Designing a minibinder against lactoylglutathione lyase

The target is lactoylglutathione lyase from Bacillales: MVNVHIGLNVKNISESQTFYKRFLGVKPVKVKDDYVKFLTQEPNLNLTLTQRNKVAGNQINHLGIQVETKEDVLKHKERLEREGFFAREELNTTCCYAVQDKFWVTDPDGNEWEYFYTKQDSE

The starting minibinder is: SEKEVLLIVSNKAPYSDEVKKSVEEKVKFARLYGVEAEIKDSTDTKYIIKIIGPSAFVLIFMILLLAKMLNLVENPKDLEPEVINLN

Backbone model:
């Protein structure tokens, strides 16, 4: 099961809320003056909208893809490396055989994608 | 599971060159987002984009594309997406 976490910076929370309500077909689960949260199932998505006065090159404040196993993390890492991307990991291993729980890649828009495994229930 | 969709995005006004470039670049680099994508048709006010991939990544790709378009268009309330499932 894959869990997707996307945080967006938006210029107008009311307009974005209306748009994503229509696009996702669900009501938001949390609404505040400058913050809205949507949750979906199939796929499991946690989408958050945060209002900012200006939204330029940092429209995505976070993007996380939670996979079920450490093996799935490695599969995605290998796929992206075959496509020519540079996967970054924390340098705390003393051996090339260590299996990491996460990695990051940067997309053409400069957004950081975090692929990770952790033990947790579905949201 | 593999999902195939058509994403149809309509606007009441012609898309700016900046919006057009953004859509074309994201589709060009779709494999980075874990999907295959192709612009099937376009006018000054409409894109029809075929997207194929795992359902989670298809959704991510659509949200990232639409979020960028919403940030660039003059009137976000005039932007109307439609998703047609092909399978």
């Amino acid at each position: 099961m894959v869990n997707v976490h996307i945080g967006l910076n938006v210029k107008n929370i009311s307009e974005s809320q209306t748009f994503y309500k229509r696009f996702l077909g669900v009501k938001p689960v949390k609404v505040k003056d400058d913050y809205v949260k949507f949750l979906t199932q199939e796929p499991n998505l946690n989408l958050t909208l945060t209002q900012r006065n200006k939204v330029a090159g940092n429209q995505i404040n976070h993007l996380g893809i939670q996979v079920e196993t450490k093996e799935d993390v490695l599969k995605h890492k290998e796929r992206l490396e075959r496509e020519g991307f540079f996967a970054r990991e924390e340098l705390n291993t003393t051996c090339c055989y260590a299996v990491q729980d996460k990695f990051w890649v940067t997309d053409p828009d400069g957004n950081e994608w975090e692929y990770f495994y952790t033990k947790q229930d579905s949201e | 599971s593999e999902k195939e969709v058509l994403l149809i995005v309509s606007n009441k006004a012609p898309y700016s060159d900046e919006v057009k470039k953004s859509v074309e670049e994201k589709v060009k680099f779709a494999r980075l987002y874990g999907v295959e994508a192709e612009i099937k048709d376009s006018t000054d006010t409409k894109y029809i984009i075929k997207i194929i991939g795992p359902s989670a990544f298809v959704l991510i790709f659509m949200i990232l594309l639409l979020a960028k378009m919403l940030n660039l268009v003059e009137n976000p309330k005039d932007l109307e997406p439609e998703v047609i499932n092909l399978n």

Every structure and binding outcome here is a computed prediction, and none has been measured.

1. We begin with two swaps, F29R and P81I. The binder's Phe29 rests on target Pro108, and its Pro81 on target Phe19 and Phe23. By the model, this mutant is far less likely to bind, so the starting design remains the incumbent, our best so far. No reliable complex emerges, and we cannot yet blame either swap.

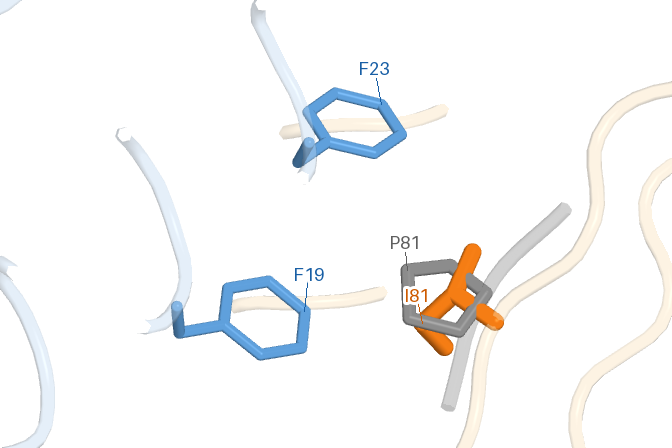
P81I beside target Phe19 and Phe23, with the old side chain gray, the new one orange and target residues blue. Dashes in these pictures mark polar contacts in a single prediction; the discussion ignores those that don't recur across predictions.

2. Next is L66D, in the binder's second helix, where Leu66 lies against target Phe19 and Phe23. Binding becomes much less likely, and the model cannot place the mutant with confidence. Aspartate probably pays to shed its water beside aromatic rings that offer its charge no partner.

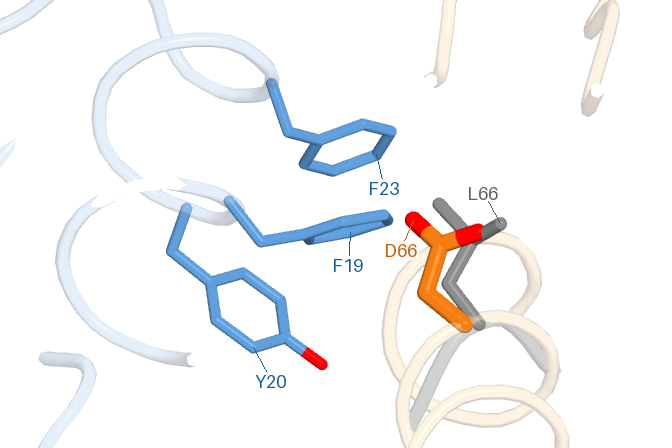
L66D with target Phe19, Tyr20 and Phe23.

3. Now take Y33R with I60L. In the binder's first helix, Tyr33 contacts target Asp107 and Trp113 and hydrogen-bonds to Asp109. Binder Ile60, in the second helix, meets target Val4, Ile6, Ile65 and Trp113. The predicted chance of binding falls sharply. Without a trustworthy structure, we cannot separate the two effects.

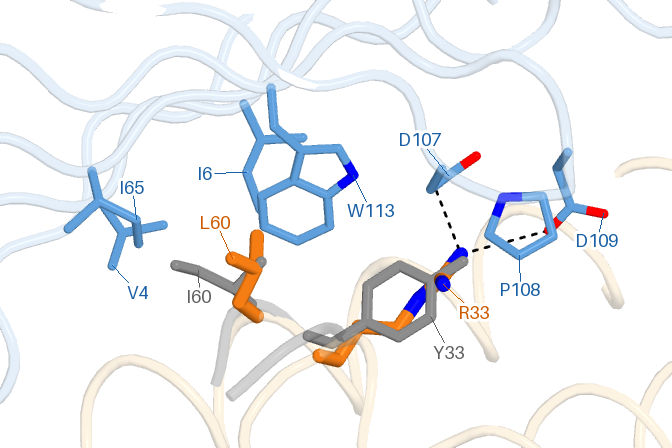
I60L and Y33R near target Val4, Ile6, Ile65, Asp107, Asp109 and Trp113.

4. This mutant combines L70P and P81Q. Leu70, in the binder's third helix, touches target Phe19 and Tyr20, while Pro81 covers target Phe19 and Phe23. The model finds it far less likely to bind and settles on no arrangement. Both swaps alter the backbone's freedom, so either could matter.

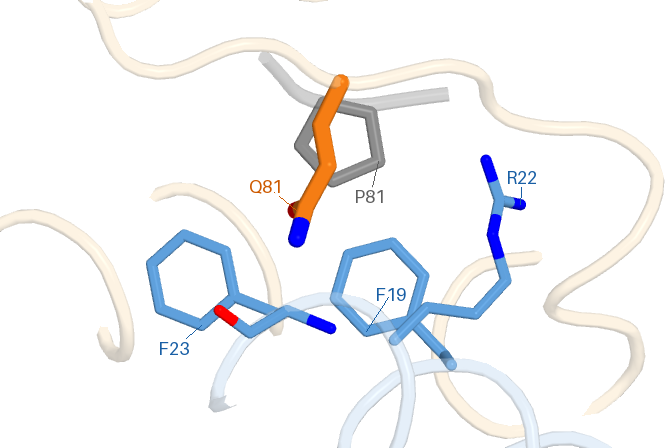
P81Q, laid onto the incumbent's pose, with target Phe19, Arg22 and Phe23.

5. Here come two tryptophans, M62W and L70W. The binder's Met62 leans on target Phe23, and its Leu70 on target Phe19 and Tyr20. Binding is much less likely by the model, with no dependable complex. Crowding is plausible, though we cannot say at which position.

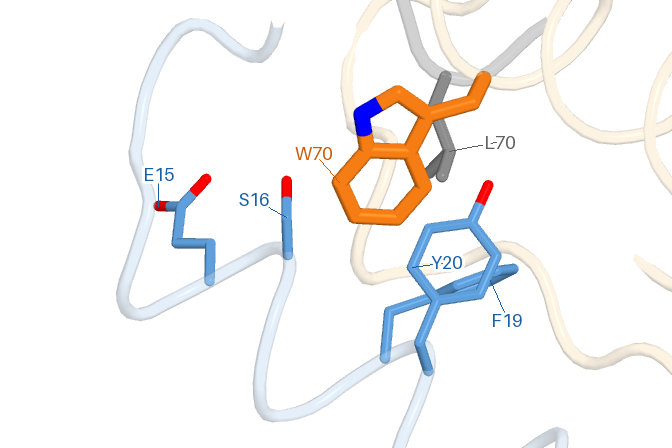
L70W with target Glu15, Ser16, Phe19 and Tyr20.

6. M62F changes only the methionine that meets target Phe23. This mutant is far less likely to bind than the incumbent, and its placement is uncertain. Taken with the tryptophan, it suggests that this spot suits a flexible chain better than a rigid ring.

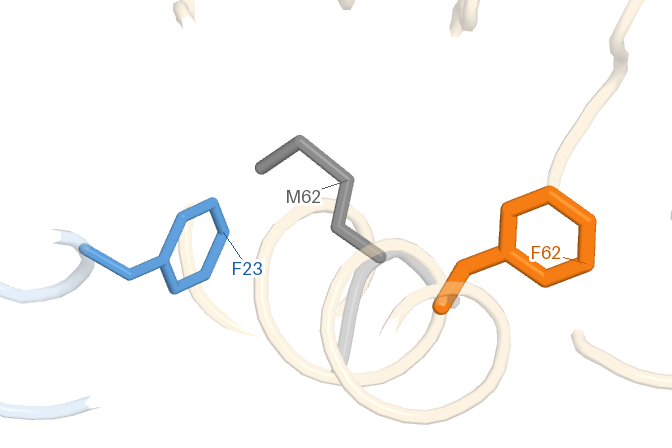
M62F, laid onto the incumbent's pose, beside target Phe23.

7. Consider Y33M with P76K. Binder Tyr33 engages target Asp107, Asp109 and Trp113, whereas Pro76, in a binder loop, only grazes target Glu15. The modelled likelihood of binding drops steeply, leaving no convincing structure. Methionine cannot supply tyrosine's hydrogen bond, and losing proline may loosen the loop, but neither explanation is tested alone.

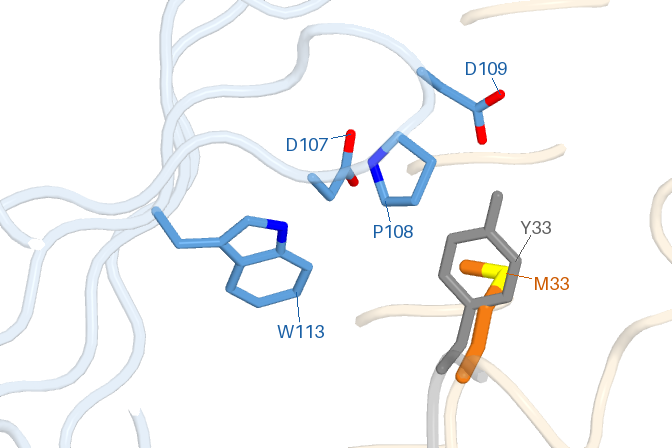
Y33M with target Asp107, Pro108, Asp109 and Trp113.

8. We return to F29R, by itself, replacing the ring that rests on target Pro108. The mutant is about as likely to bind as the incumbent, which stays. Arg29 still lies against Pro108, presumably through its long carbon stem, although binder Ala56 loses target Pro43. This points to P81I, alone or in combination, as the trouble in the first mutant.

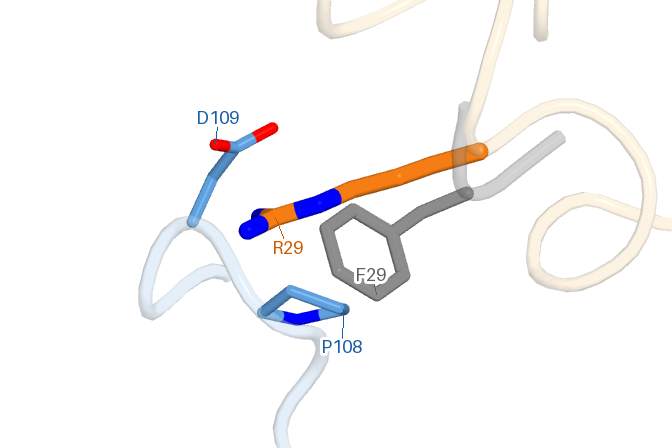
F29R beside target Pro108 and Asp109.

9. Now we pair F29M with A67S. Binder Phe29 covers target Pro108, while Ala67 touches target Leu8 and makes a backbone hydrogen bond with Gln59. The model sees essentially no change in the chance of binding, and neither swap is kept. Met29 only brushes Pro108. Ser67 retains Leu8, and its backbone hydrogen bond is now with target Tyr20. Both positions appear to have some latitude.

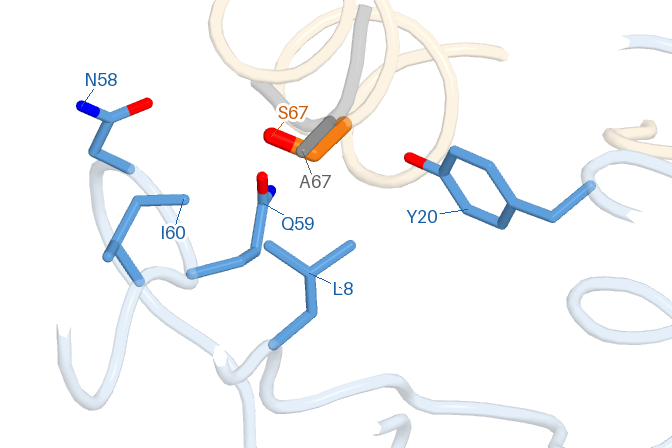
A67S among target Leu8, Tyr20, Asn58, Gln59 and Ile60.

10. The next pair is I60A and L70P. The binder's Ile60 sits against target Val4, Ile6, Ile65 and Trp113, and its Leu70 against target Phe19 and Tyr20. This mutant is more likely to bind, by the model, and becomes the incumbent with both swaps. Ala60 only skims Val4 and Ile6, and Pro70 has no lasting contact. Elsewhere, binder Ser55, Leu64 and Lys68 gain target Pro43, Leu63 and Ile60, respectively. Binder Ala56 loses Pro43, and hydrogen bonds from binder Ala67 and Asn71 disappear. Perhaps the second helix settles differently, but neither swap earns the credit alone. Since Pro70 is tolerated here, suspicion in the fourth mutant shifts toward P81Q.

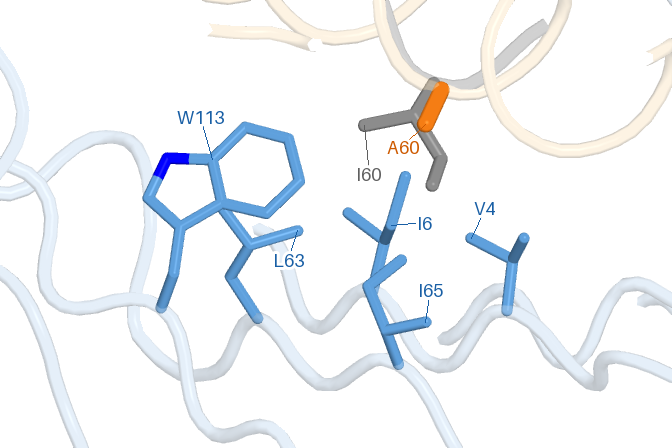
I60A with target Val4, Ile6, Leu63, Ile65 and Trp113.

11. In the new incumbent, Leu72 of the third helix lies against target Phe19 and Tyr20, and we try L72F. The model rates binding far less likely and offers no firm placement. Phenylalanine is still hydrophobic, so the shape of its broad ring is the likelier problem.

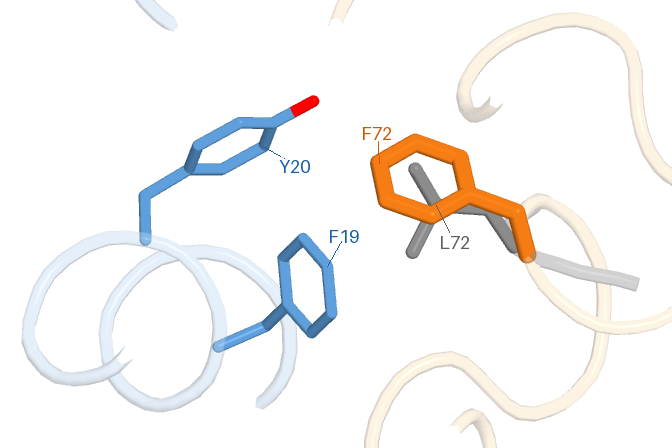
L72F beside target Phe19 and Tyr20.

12. Here Y33R joins L72M. Binder Tyr33 currently contacts target Asp107 and Trp113, and Leu72 contacts target Phe19 and Tyr20. The predicted likelihood of binding hardly moves, so the incumbent stands. Arg33 keeps those neighbors and forms salt bridges with target Asp107 and Asp109, a natural match of charges. Met72 keeps both rings, while binder Leu79 loses Phe19. Arginine's acceptance casts some suspicion on I60L in the third mutant, although the background has changed.

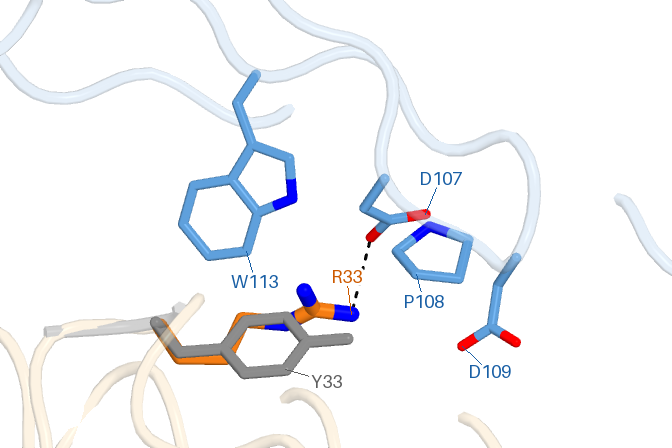
Y33R with target Asp107, Pro108, Asp109 and Trp113.

13. L32K changes a first-helix leucine that nestles against target Phe85 and Pro108. Binding is now much less likely by the model, and no credible complex forms. There are acidic target residues nearby, but the leucine's own partners are nonpolar and probably make a poor home for a charge.

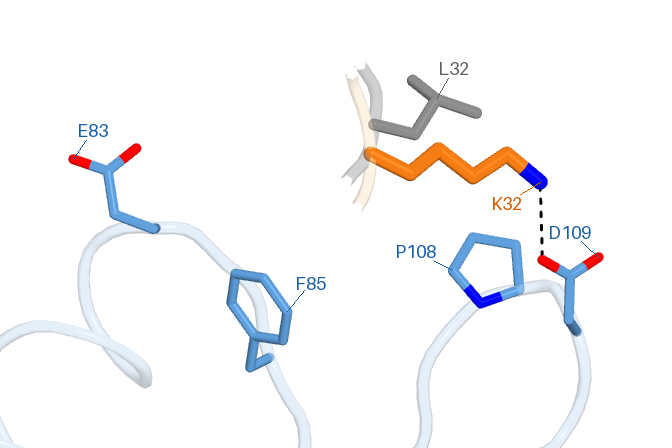
L32K among target Glu83, Phe85, Pro108 and Asp109.

14. With I63L we swap isomers in the second helix, where Ile63 meets target Ile6 and Leu45. The mutant comes out far less likely to bind, with no reliable structure to inspect. Size and hydrophobicity are preserved, so we infer that the position of the branch matters against these target strands.

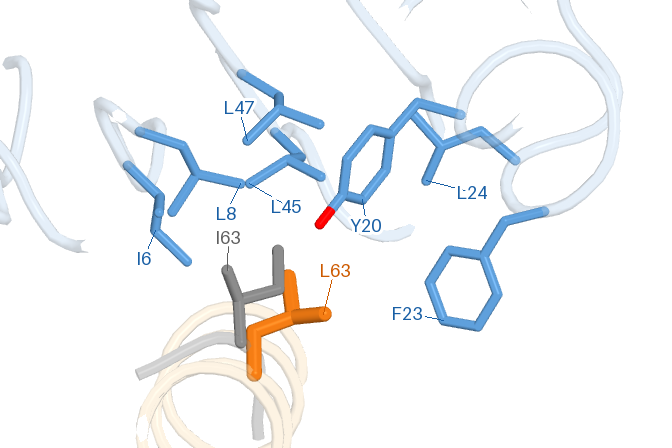
I63L amid target Ile6, Leu8, Tyr20, Phe23, Leu24, Leu45 and Leu47.

15. Now come A60Y and L64K. The binder's Ala60 lightly touches target Val4 and Ile6, and its Leu64 contacts target Ile60, Leu63 and Trp113. The modelled chance of binding plunges, and the complex is left unresolved. Added bulk at 60 or a buried charge at 64 could each account for it.

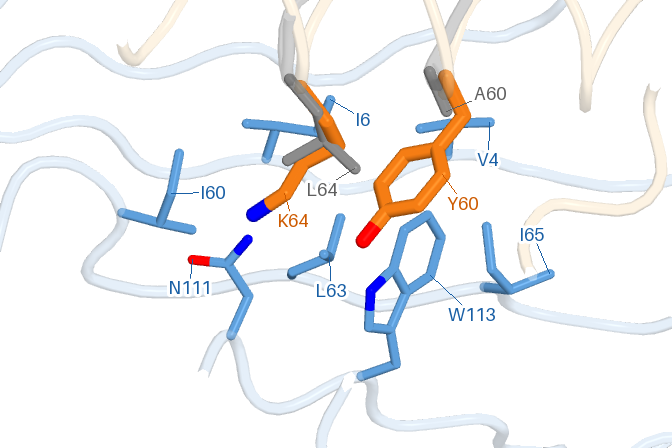
A60Y and L64K, laid onto the incumbent's pose, near target Val4, Ile6, Ile60, Leu63 and Trp113.

16. L72Y revisits the leucine against target Phe19 and Tyr20. By the model, this mutant is less likely to bind. Tyr72 holds no persistent contact with the target. Binder Lys68 also loses target Ile60, and binder Val73 loses target Lys11 and Val55. With both rings faring poorly and methionine tolerated, position 72 seems to prefer a nonaromatic chain.

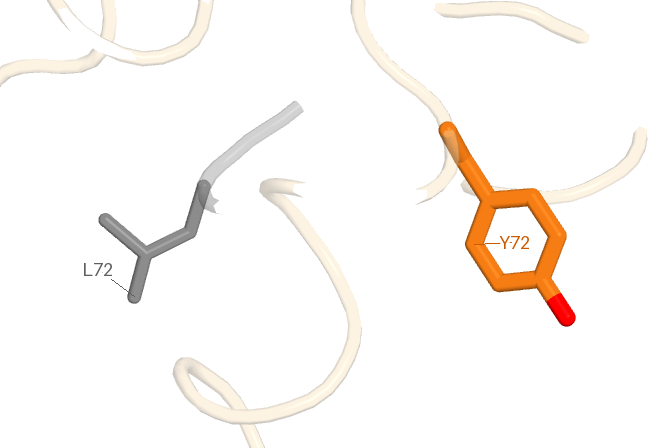
L72Y, with the old binder laid onto the new pose.

17. We combine L32K with L66Y. Binder Leu32 touches target Phe85 and Pro108, and Leu66 touches target Phe19 and Phe23. Predicted binding is far less likely, with no settled arrangement. L32K already did that much alone, so we learn little about tyrosine at 66.

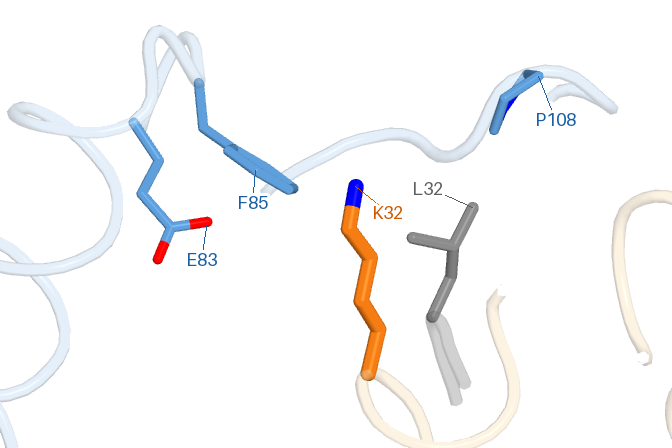
L32K beside target Glu83, Phe85 and Pro108.

18. L79Y changes a binder loop leucine that rests on target Phe19. The model finds this mutant more likely to bind, and it becomes the incumbent. Tyr79 keeps Phe19 and adds a backbone hydrogen bond with target Arg22. Farther off, binder Ser22 gains a hydrogen bond to target Asp109, and binder Glu25 and Phe29 reach target Pro108 and Phe85, respectively. Binder Leu32, Ala56 and Ile63 lose target Pro108, Val2 and Leu45, in that order. The loop may have room for a ring, though these local contacts do not explain the distant shifts.

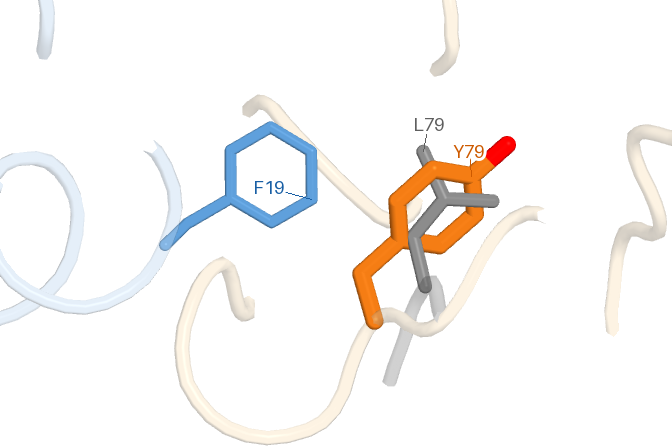
L79Y beside target Phe19.

The best design carries I60A, L70P and L79Y. By the model, it is far more likely to bind than the start, and its interface is confidently predicted.

Its sequence is: SEKEVLLIVSNKAPYSDEVKKSVEEKVKFARLYGVEAEIKDSTDTKYIIKIIGPSAFVLAFMILLLAKMPNLVENPKDYEPEVINLN

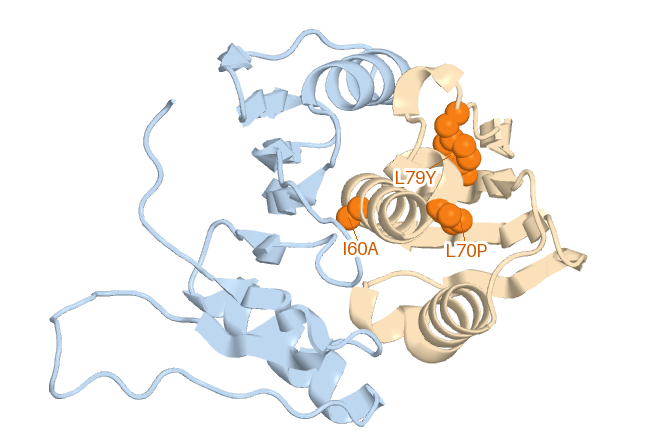
The whole final complex, with the target pale blue, the binder pale orange and side chains that differ from the start as orange spheres.

So what does this target want? The predictions favor a closely fitted hydrophobic second helix: Ile63 against target Ile6, Leu64 against target Ile60, Leu63 and Trp113, and Met62 and Leu66 against target Phe23. Small Ala60 suits this arrangement, though its benefit is seen only together with Pro70.

Around target Phe19, they favor binder leucine or methionine at 72, tyrosine at 79 and probably the original proline at 81. In the binder's first helix, they favor Leu32 against target Phe85, with polar partners for the nearby acids: Ser22 and Lys26 for target Asp109, Arg31 for Glu83, and tyrosine or arginine at 33 for Asp107. Binder position 29 is more forgiving.

The predictions argue against lysine at 32, aspartate at 66, aromatic rings at 62 or 72, and even leucine at 63. Matching this surface appears to take the right shape as well as hydrophobicity.